Side-chain swaps in a minibinder against a DUF4440 domain

The binder covers a stretch of beta sheet and its bordering loops on a DUF4440 domain-containing protein from Actinomycetes. Valine, leucine and isoleucine make much of this surface greasy, with polar and charged residues along the rim.

Target sequence: MTDRDYTLVTDIEKHQEAFGIAFNSGDAAAVNAMYTEDAVGVWEPGNPLRGQPRRDYLVEFLKVRKPSVEAVVRQQLVVGRTAQLVVEWQMDLLDENGEPESLEGVAIDVLHQGEDGYWRYVVDNPFGVSGPWAAEDTEDTGDTGDTDRT

Starting binder, 94 residues: SSELEELLEEVFRVFMGGGDRESIEQLLREFLRVVREAEKENPDKKDKLEPIEDRVEELLDEAENDPDISDDRLERVIIDLIILIMKLIRIEQQ

Folding the sequences together gives this model.
């Protein structure tokens, strides 16, 4: 008998906790199941990911970066079968050299309740309020943290 | 309002279909009209509504006037539109 404490949820108010449990377990299949097929992850500046590339990115991220996230839902709005969550989060993970680093942000996420009753991400936008899009510069590194964008 | 809910559903349909420039522009114009109507009907909320109008105008200008706009940028535009629609819905529920 499998004793899983995290699954897809029918109650939007339970989503963030369930996601955190799945995410922190490193179970990529469980985490990917919490996204709709066409969901978009805005995880890299200027490069929203969808489809198989999005699913593959998450598998590799969990395996290599070994993240642990803590999050608090600051705002919730539900309209029909659509929800928006404003989520303050912080994450400890490994950098490209395997050394500890920390990230933080305020996500603006959009979820949809499917015909099966489960809430899944449609947009996973972890930097929506603080906007990593402004940090999508290249060799021109003069951009020093204009943090109030949304 | 049911108008905003219908618009949100249409935006989702365009988003799921990969979102072409013409469809995104049309949705931005429709939402801009809705925001402007909301400002006229709710002058006491103008300080919350004007930033939404300003942002929609910026997105529309970018979509209309950048002939080299990338598919990735267009996808970000429609994501921002979803966020702004939800924000207006929240304001109207207050």
């Amino acid at each position: 008998m499998t004793d899983r404490d995290y699954t897809l949820v029918t109650d939007i108010e339970k989503h963030q906790e369930a996601f955190g449990i799945a995410f922190n377990s490193g179970d990529a299949a469980a985490v990917n199941a919490m996204y709709t097929e066409d969901a978009v992850g805005v995880w890299e500046p200027g490069n929203p990911l969808r489809g198989q590339p999005r699913r593959d990115y998450l598998v590799e991220f969990l395996k290599v970066r070994k993240p642990s996230v803590e999050a608090v839902v600051r705002q919730q709005l539900v309209v029909g079968r659509t929800a928006q969550l404003v989520v303050e989060w912080q994450m400890d993970l490994l950098d490209e050299n395997g050394e500890p680093e920390s990230l933080e942000g305020v996500a603006i996420d959009v979820l949809h309740q499917g015909e099966d009753g489960y809430w899944r991400y449609v947009v996973d936008n972890p930097f929506g309020v603080s906007g990593p899009w402004a940090a999508e510069d290249t060799e021109d590194t003069g951009d020093t943290g204009d943090t109030d964008r949304t | 309002s049911s108008e905003l809910e219908e618009l949100l559903e249409e935006v989702f349909r365009v988003f799921m279909g990969g979102g072409d420039r013409e469809s995104i522009e049309q949705l931005l114009r429709e939402f801009l009209r809705v925001v402007r109507e909301a400002e006229k009907e709710n002058p006491d909320k103008k300080d919350k509504l004007e930033p939404i109008e300003d942002r929609v105008e910026e997105l529309l200008d970018e979509a209309e006037n950048d002939p080299d706009i990338s598919d990735d940028r267009l996808e970000r535009v429609i994501i921002d539109l979803i966020i702004l629609i939800m924000k207006l819905i929240r304001i109207e529920q207050q």

At the start, binder helices 1 and 4 lay across target strand residues including L77, V79, T82, I108, V110, V122 and V123, and reached loop residues V40, P48 and R50. Each trial applied one or more swaps to the best design so far, the incumbent. The structures are models, and every verdict on binding is a prediction drawn from scoring the modelled interface, not a measurement.

Trial 1. M86F replaced a helix 4 methionine that lay against target L77, T82, A83 and Q84. The swap was predicted to boost binding and was kept. The phenylalanine held those partners and added target V79, while binder F12 picked up target H112. A broad, rigid ring probably covers this patch of sheet better than a flexible chain does.

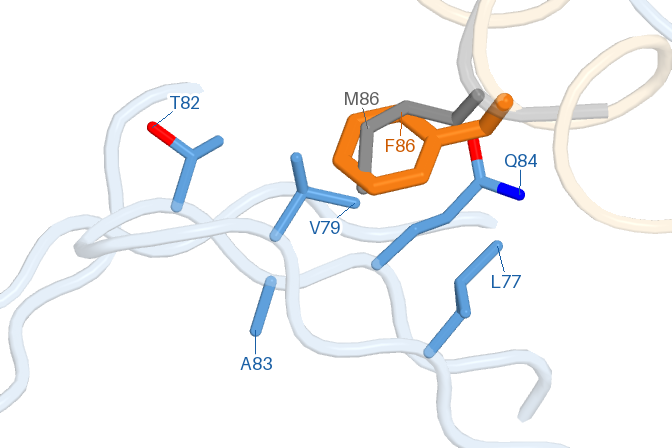
M86F beside target L77, V79, T82, A83 and Q84, with the old side chain gray, the new one orange and target residues blue. Only one of the repeated predictions is pictured each time, with dashes for its possible hydrogen bonds; the text follows the consensus of the predictions, so the two can differ.

Trial 2. E75I removed a helix 4 glutamate that touched target V40 and formed a salt bridge with target R50. The variant scored above the incumbent and took its place. Isoleucine nestled against target V40, P48 and R50. Nonpolar contact with the valine, the proline and presumably the arginine's carbon stem seems to have been worth more than the ion pair.

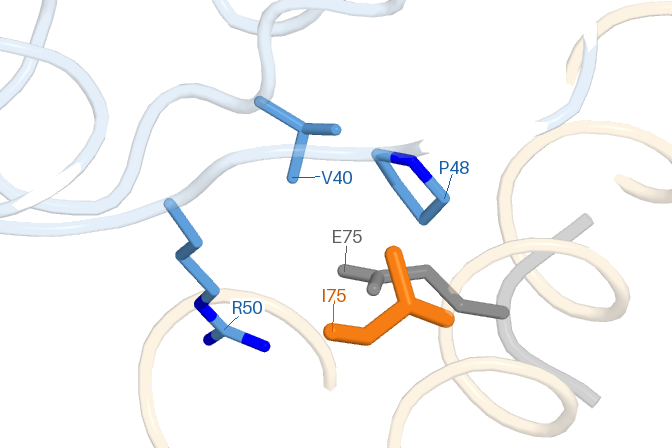
E75I with target V40, P48 and R50.

Trial 3. E9S shortened a helix 1 glutamate that only grazed target R81. Predicted binding was essentially unchanged, and the incumbent stayed. Serine made no lasting contact with the target, but in this background there was apparently little to lose.

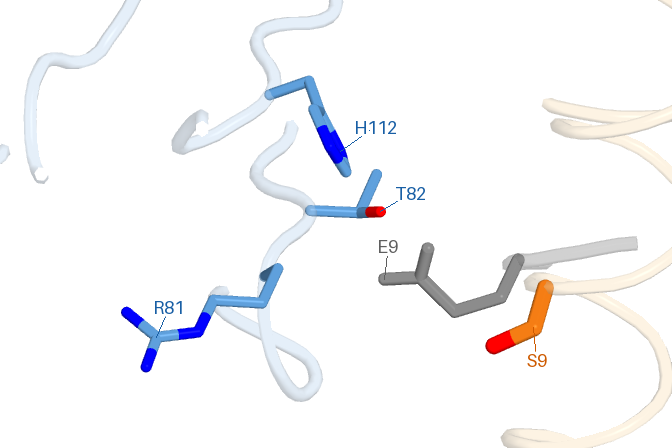
E9S near target R81, T82 and H112.

Trial 4. R76K exchanged a helix 4 arginine that brushed target V42 and N125. It scored level with the incumbent and was not adopted. The lysine settled against target G46 and P48, while binder F86 lost target V79. Either long, positive side chain appears acceptable beside this loop.

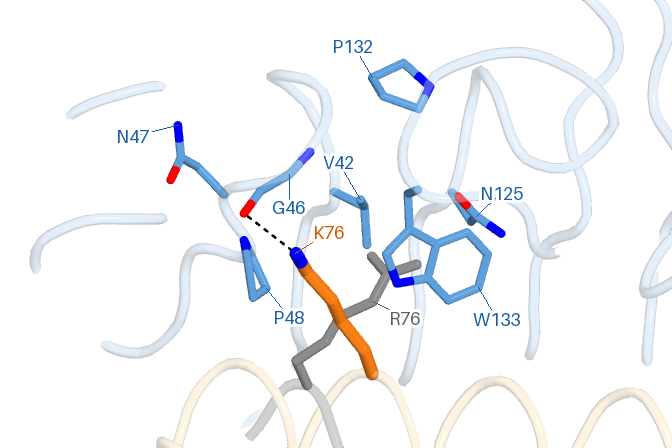
R76K among target V42, G46, N47, P48, N125, P132 and W133.

Trial 5. D80T altered a helix 4 aspartate resting against target W133. The prediction hardly moved, so the aspartate remained. Threonine hydrogen-bonded to W133 and the binder changed position, with its R76 now touching target W133 and G46 and bonding to the G46 backbone. These additions brought no net benefit, perhaps because the repositioning had its own cost.

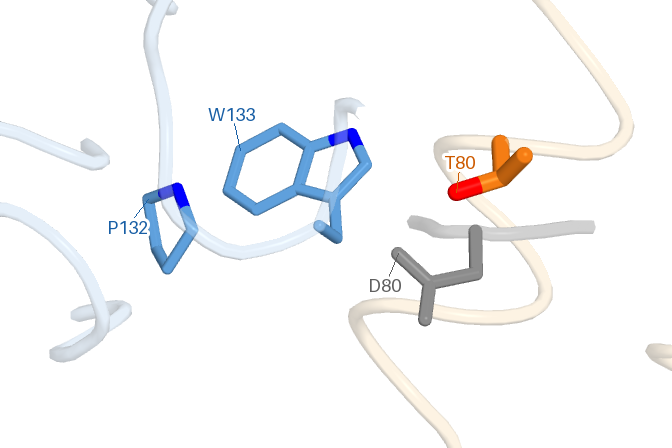
D80T next to target P132 and W133.

Trial 6. E5H changed a helix 1 glutamate lying against target V79 and G80. The variant scored about even with the incumbent and was set aside. Histidine kept V79 but let go of G80, suggesting that neither the G80 contact nor the negative charge was essential.

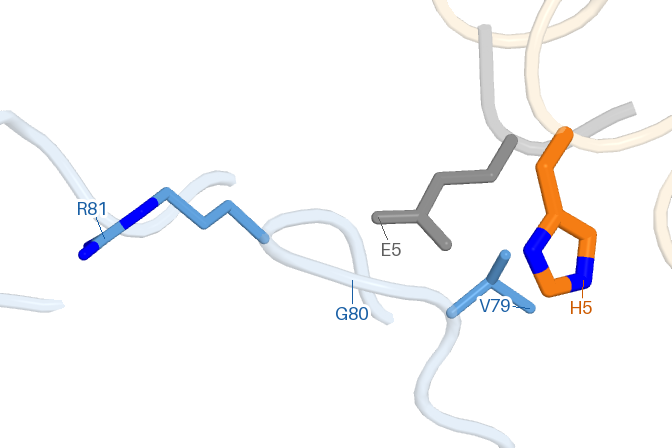
E5H with target V79, G80 and R81.

Trial 7. M16Q replaced a helix 1 methionine that by now made only glancing contact with target D38. This was predicted to boost binding and was carried forward. Glutamine touched D38 just as lightly, and binder F86 lost target V79, so the contacts do not explain the gain. An amide may simply suit the neighborhood of an aspartate better.

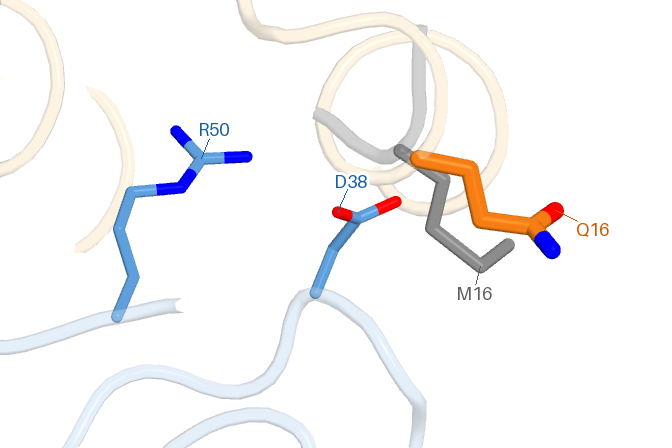
M16Q near target D38 and R50.

Trial 8. E5V returned to the binder glutamate beside target V79 and G80. It scored below the incumbent and was dropped. Valine touched only V79, and binder F86 regained that same residue. Histidine had given up G80 without penalty, so the likelier cause is valine itself, which is nonpolar, beta-branched and a mediocre helix former.

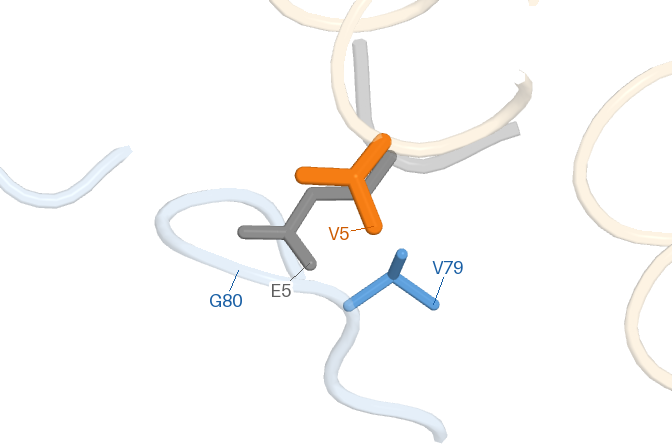
E5V beside target V79 and G80.

Trial 9. I89V trimmed a helix 4 isoleucine that leaned on target V79. The result scored above the incumbent and succeeded it. Valine kept the same partner, leaving no obvious explanation in the contacts. The smaller side chain may let this end of the helix sit more comfortably on the sheet.

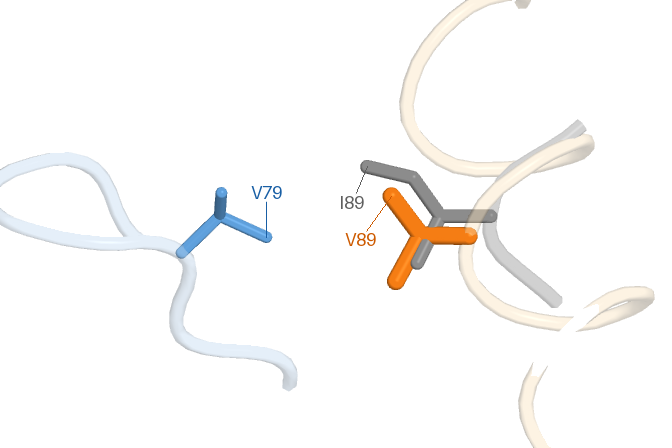
I89V against target V79.

Trial 10. L8Y enlarged a helix 1 leucine seated on target V79 and T82. The swap was predicted to diminish binding sharply and was rejected. Tyrosine retained both partners, while binder R76 gained target W133 and binder V89 gained target L77. The contacts alone do not account for the drop, but the ring may be too bulky here, or its hydroxyl poorly accommodated.

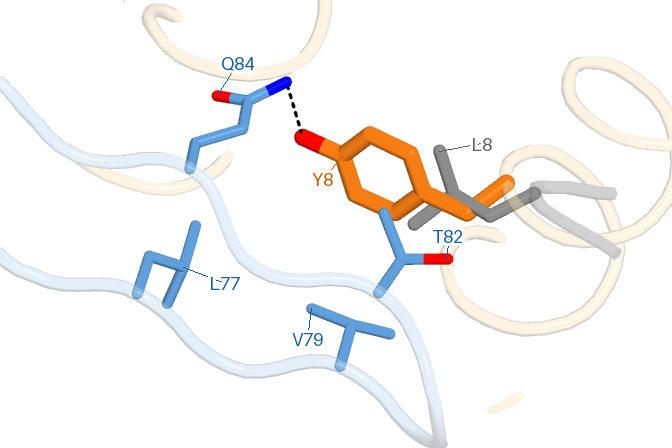
L8Y with target L77, V79, T82 and Q84.

Trial 11. E9Y revisited binder E9, which in the current incumbent lay against target R81, formed a salt bridge with it and hydrogen-bonded to target H112. The variant scored below the incumbent, so glutamate stayed. Tyrosine found no stable partner on the target. Losing those polar links is the probable cost, which would fit serine having been harmless when the glutamate was scarcely engaged.

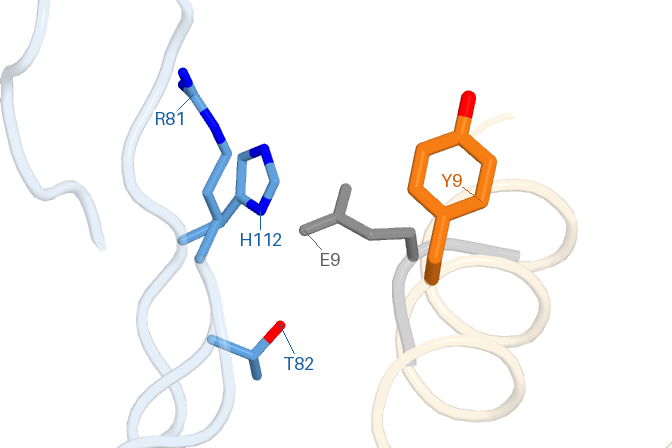
E9Y near target R81, T82 and H112.

Trial 12. R90M replaced a helix 4 arginine that hydrogen-bonded to target Q75. Predicted binding held steady, and the swap was not taken up. Methionine lay against target L77 instead, while binder R76 gained contact with target W133 and a salt bridge to target E136. The lost bond and the new interactions may have roughly cancelled.

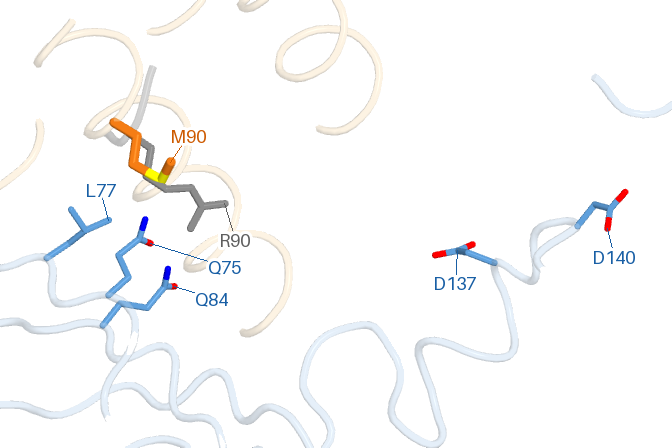
R90M among target Q75, L77, Q84, D137 and D140.

Trial 13. E9Q+F86L changed both the binder glutamate tied to target R81 and H112 and the phenylalanine covering target L77, T82, A83 and Q84. The pair scored far below the incumbent and was discarded. Glutamine had no persistent target contact, and leucine kept only L77 and Q84, although binder L84 picked up target P132. Lost charge pairing and thinner coverage of the sheet are both plausible causes, and this trial cannot separate them.

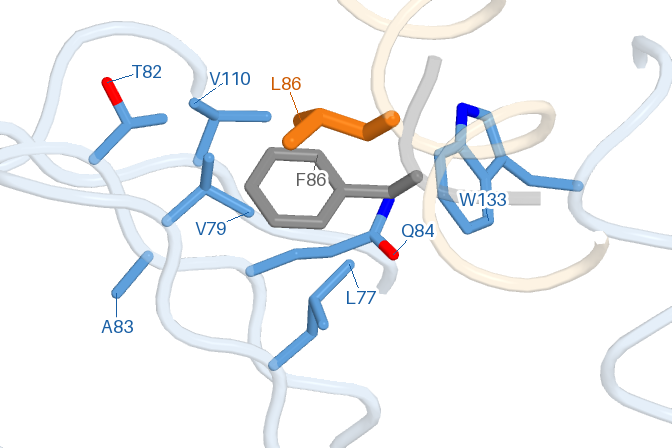
F86L with target L77, V79, T82, A83, Q84, V110 and W133.

Trial 14. G19V+I83Q combined a swap at a binder loop glycine, which had no regular target partner, with one at a helix 4 isoleucine touching target I108 and W133. Together they were predicted to boost binding, and both were kept. Valine likewise stayed clear of the target, while glutamine held I108 but released W133. Binder E9 added close contact with target H112, and binder R76 hydrogen-bonded to the target G46 backbone. A stiffer loop or a more polar edge might have helped, but neither swap can be credited alone.

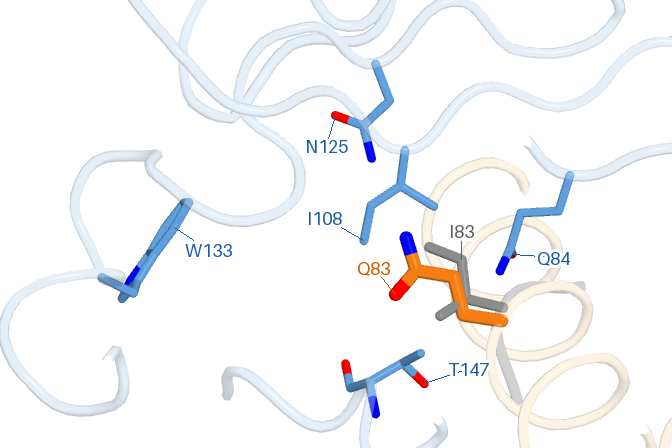
I83Q among target Q84, I108, N125, W133 and T147.

Trial 15. F15Y added a hydroxyl to a helix 1 ring that rested on target V40, V122 and V123. This was predicted to diminish binding, and phenylalanine was retained. Tyrosine kept V40 and V122, met target D38 and hydrogen-bonded to its backbone, but left V123. Binder I79 gained target V40, whereas binder E5, D72 and R76 lost their respective holds on target V79, P48 and G46. Satisfying the hydroxyl may have pulled the ring off its valine bed and disturbed the wider fit.

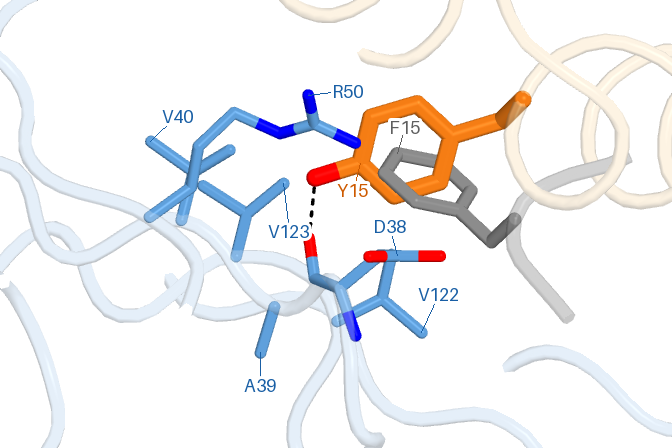
F15Y with target D38, A39, V40, R50, V122 and V123.

The best design overall was the incumbent from trial 14, carrying M16Q+G19V+E75I+I83Q+F86 in place of M86, along with I89V. It scored far above the start, and its interface was predicted with confidence.

Final binder: SSELEELLEEVFRVFQGGVDRESIEQLLREFLRVVREAEKENPDKKDKLEPIEDRVEELLDEAENDPDISDDRLIRVIIDLIQLIFKLVRIEQQ

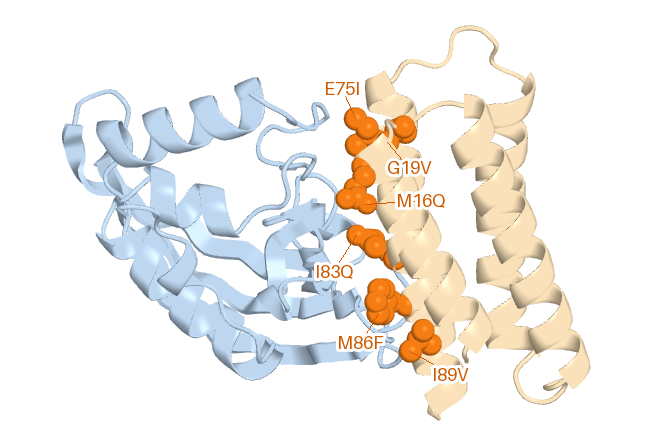
The whole final complex, with the target pale blue, the binder pale orange and side chains that differ from the start as orange spheres.

For this target, the predictions favor a nonpolar center with carefully sized side chains. On binder helix 4, that means phenylalanine at 86 over target L77, T82, A83 and Q84, isoleucine at 75 against target V40, P48 and R50, and a compact valine at 89 on target V79. On helix 1, it means leucine at 8 on target V79 and T82, and phenylalanine at 15 on target V40, V122 and V123. Binder F12, I79 and I82 complete this center, though they were never varied.

Around the rim, the models favor polar residues: glutamate at binder position 9 facing target R81 and H112, glutamine at 16, and glutamate or histidine at 5. Glutamine at 83 is supported only in company with valine at 19, while binder positions 76, 80 and 90 tolerated the alternatives tried. The predictions argue against tyrosine at 8, 9 or 15, valine at 5, and removing the charge at 9 while shrinking 86. An added hydrogen bond or salt bridge did not by itself signal better predicted binding.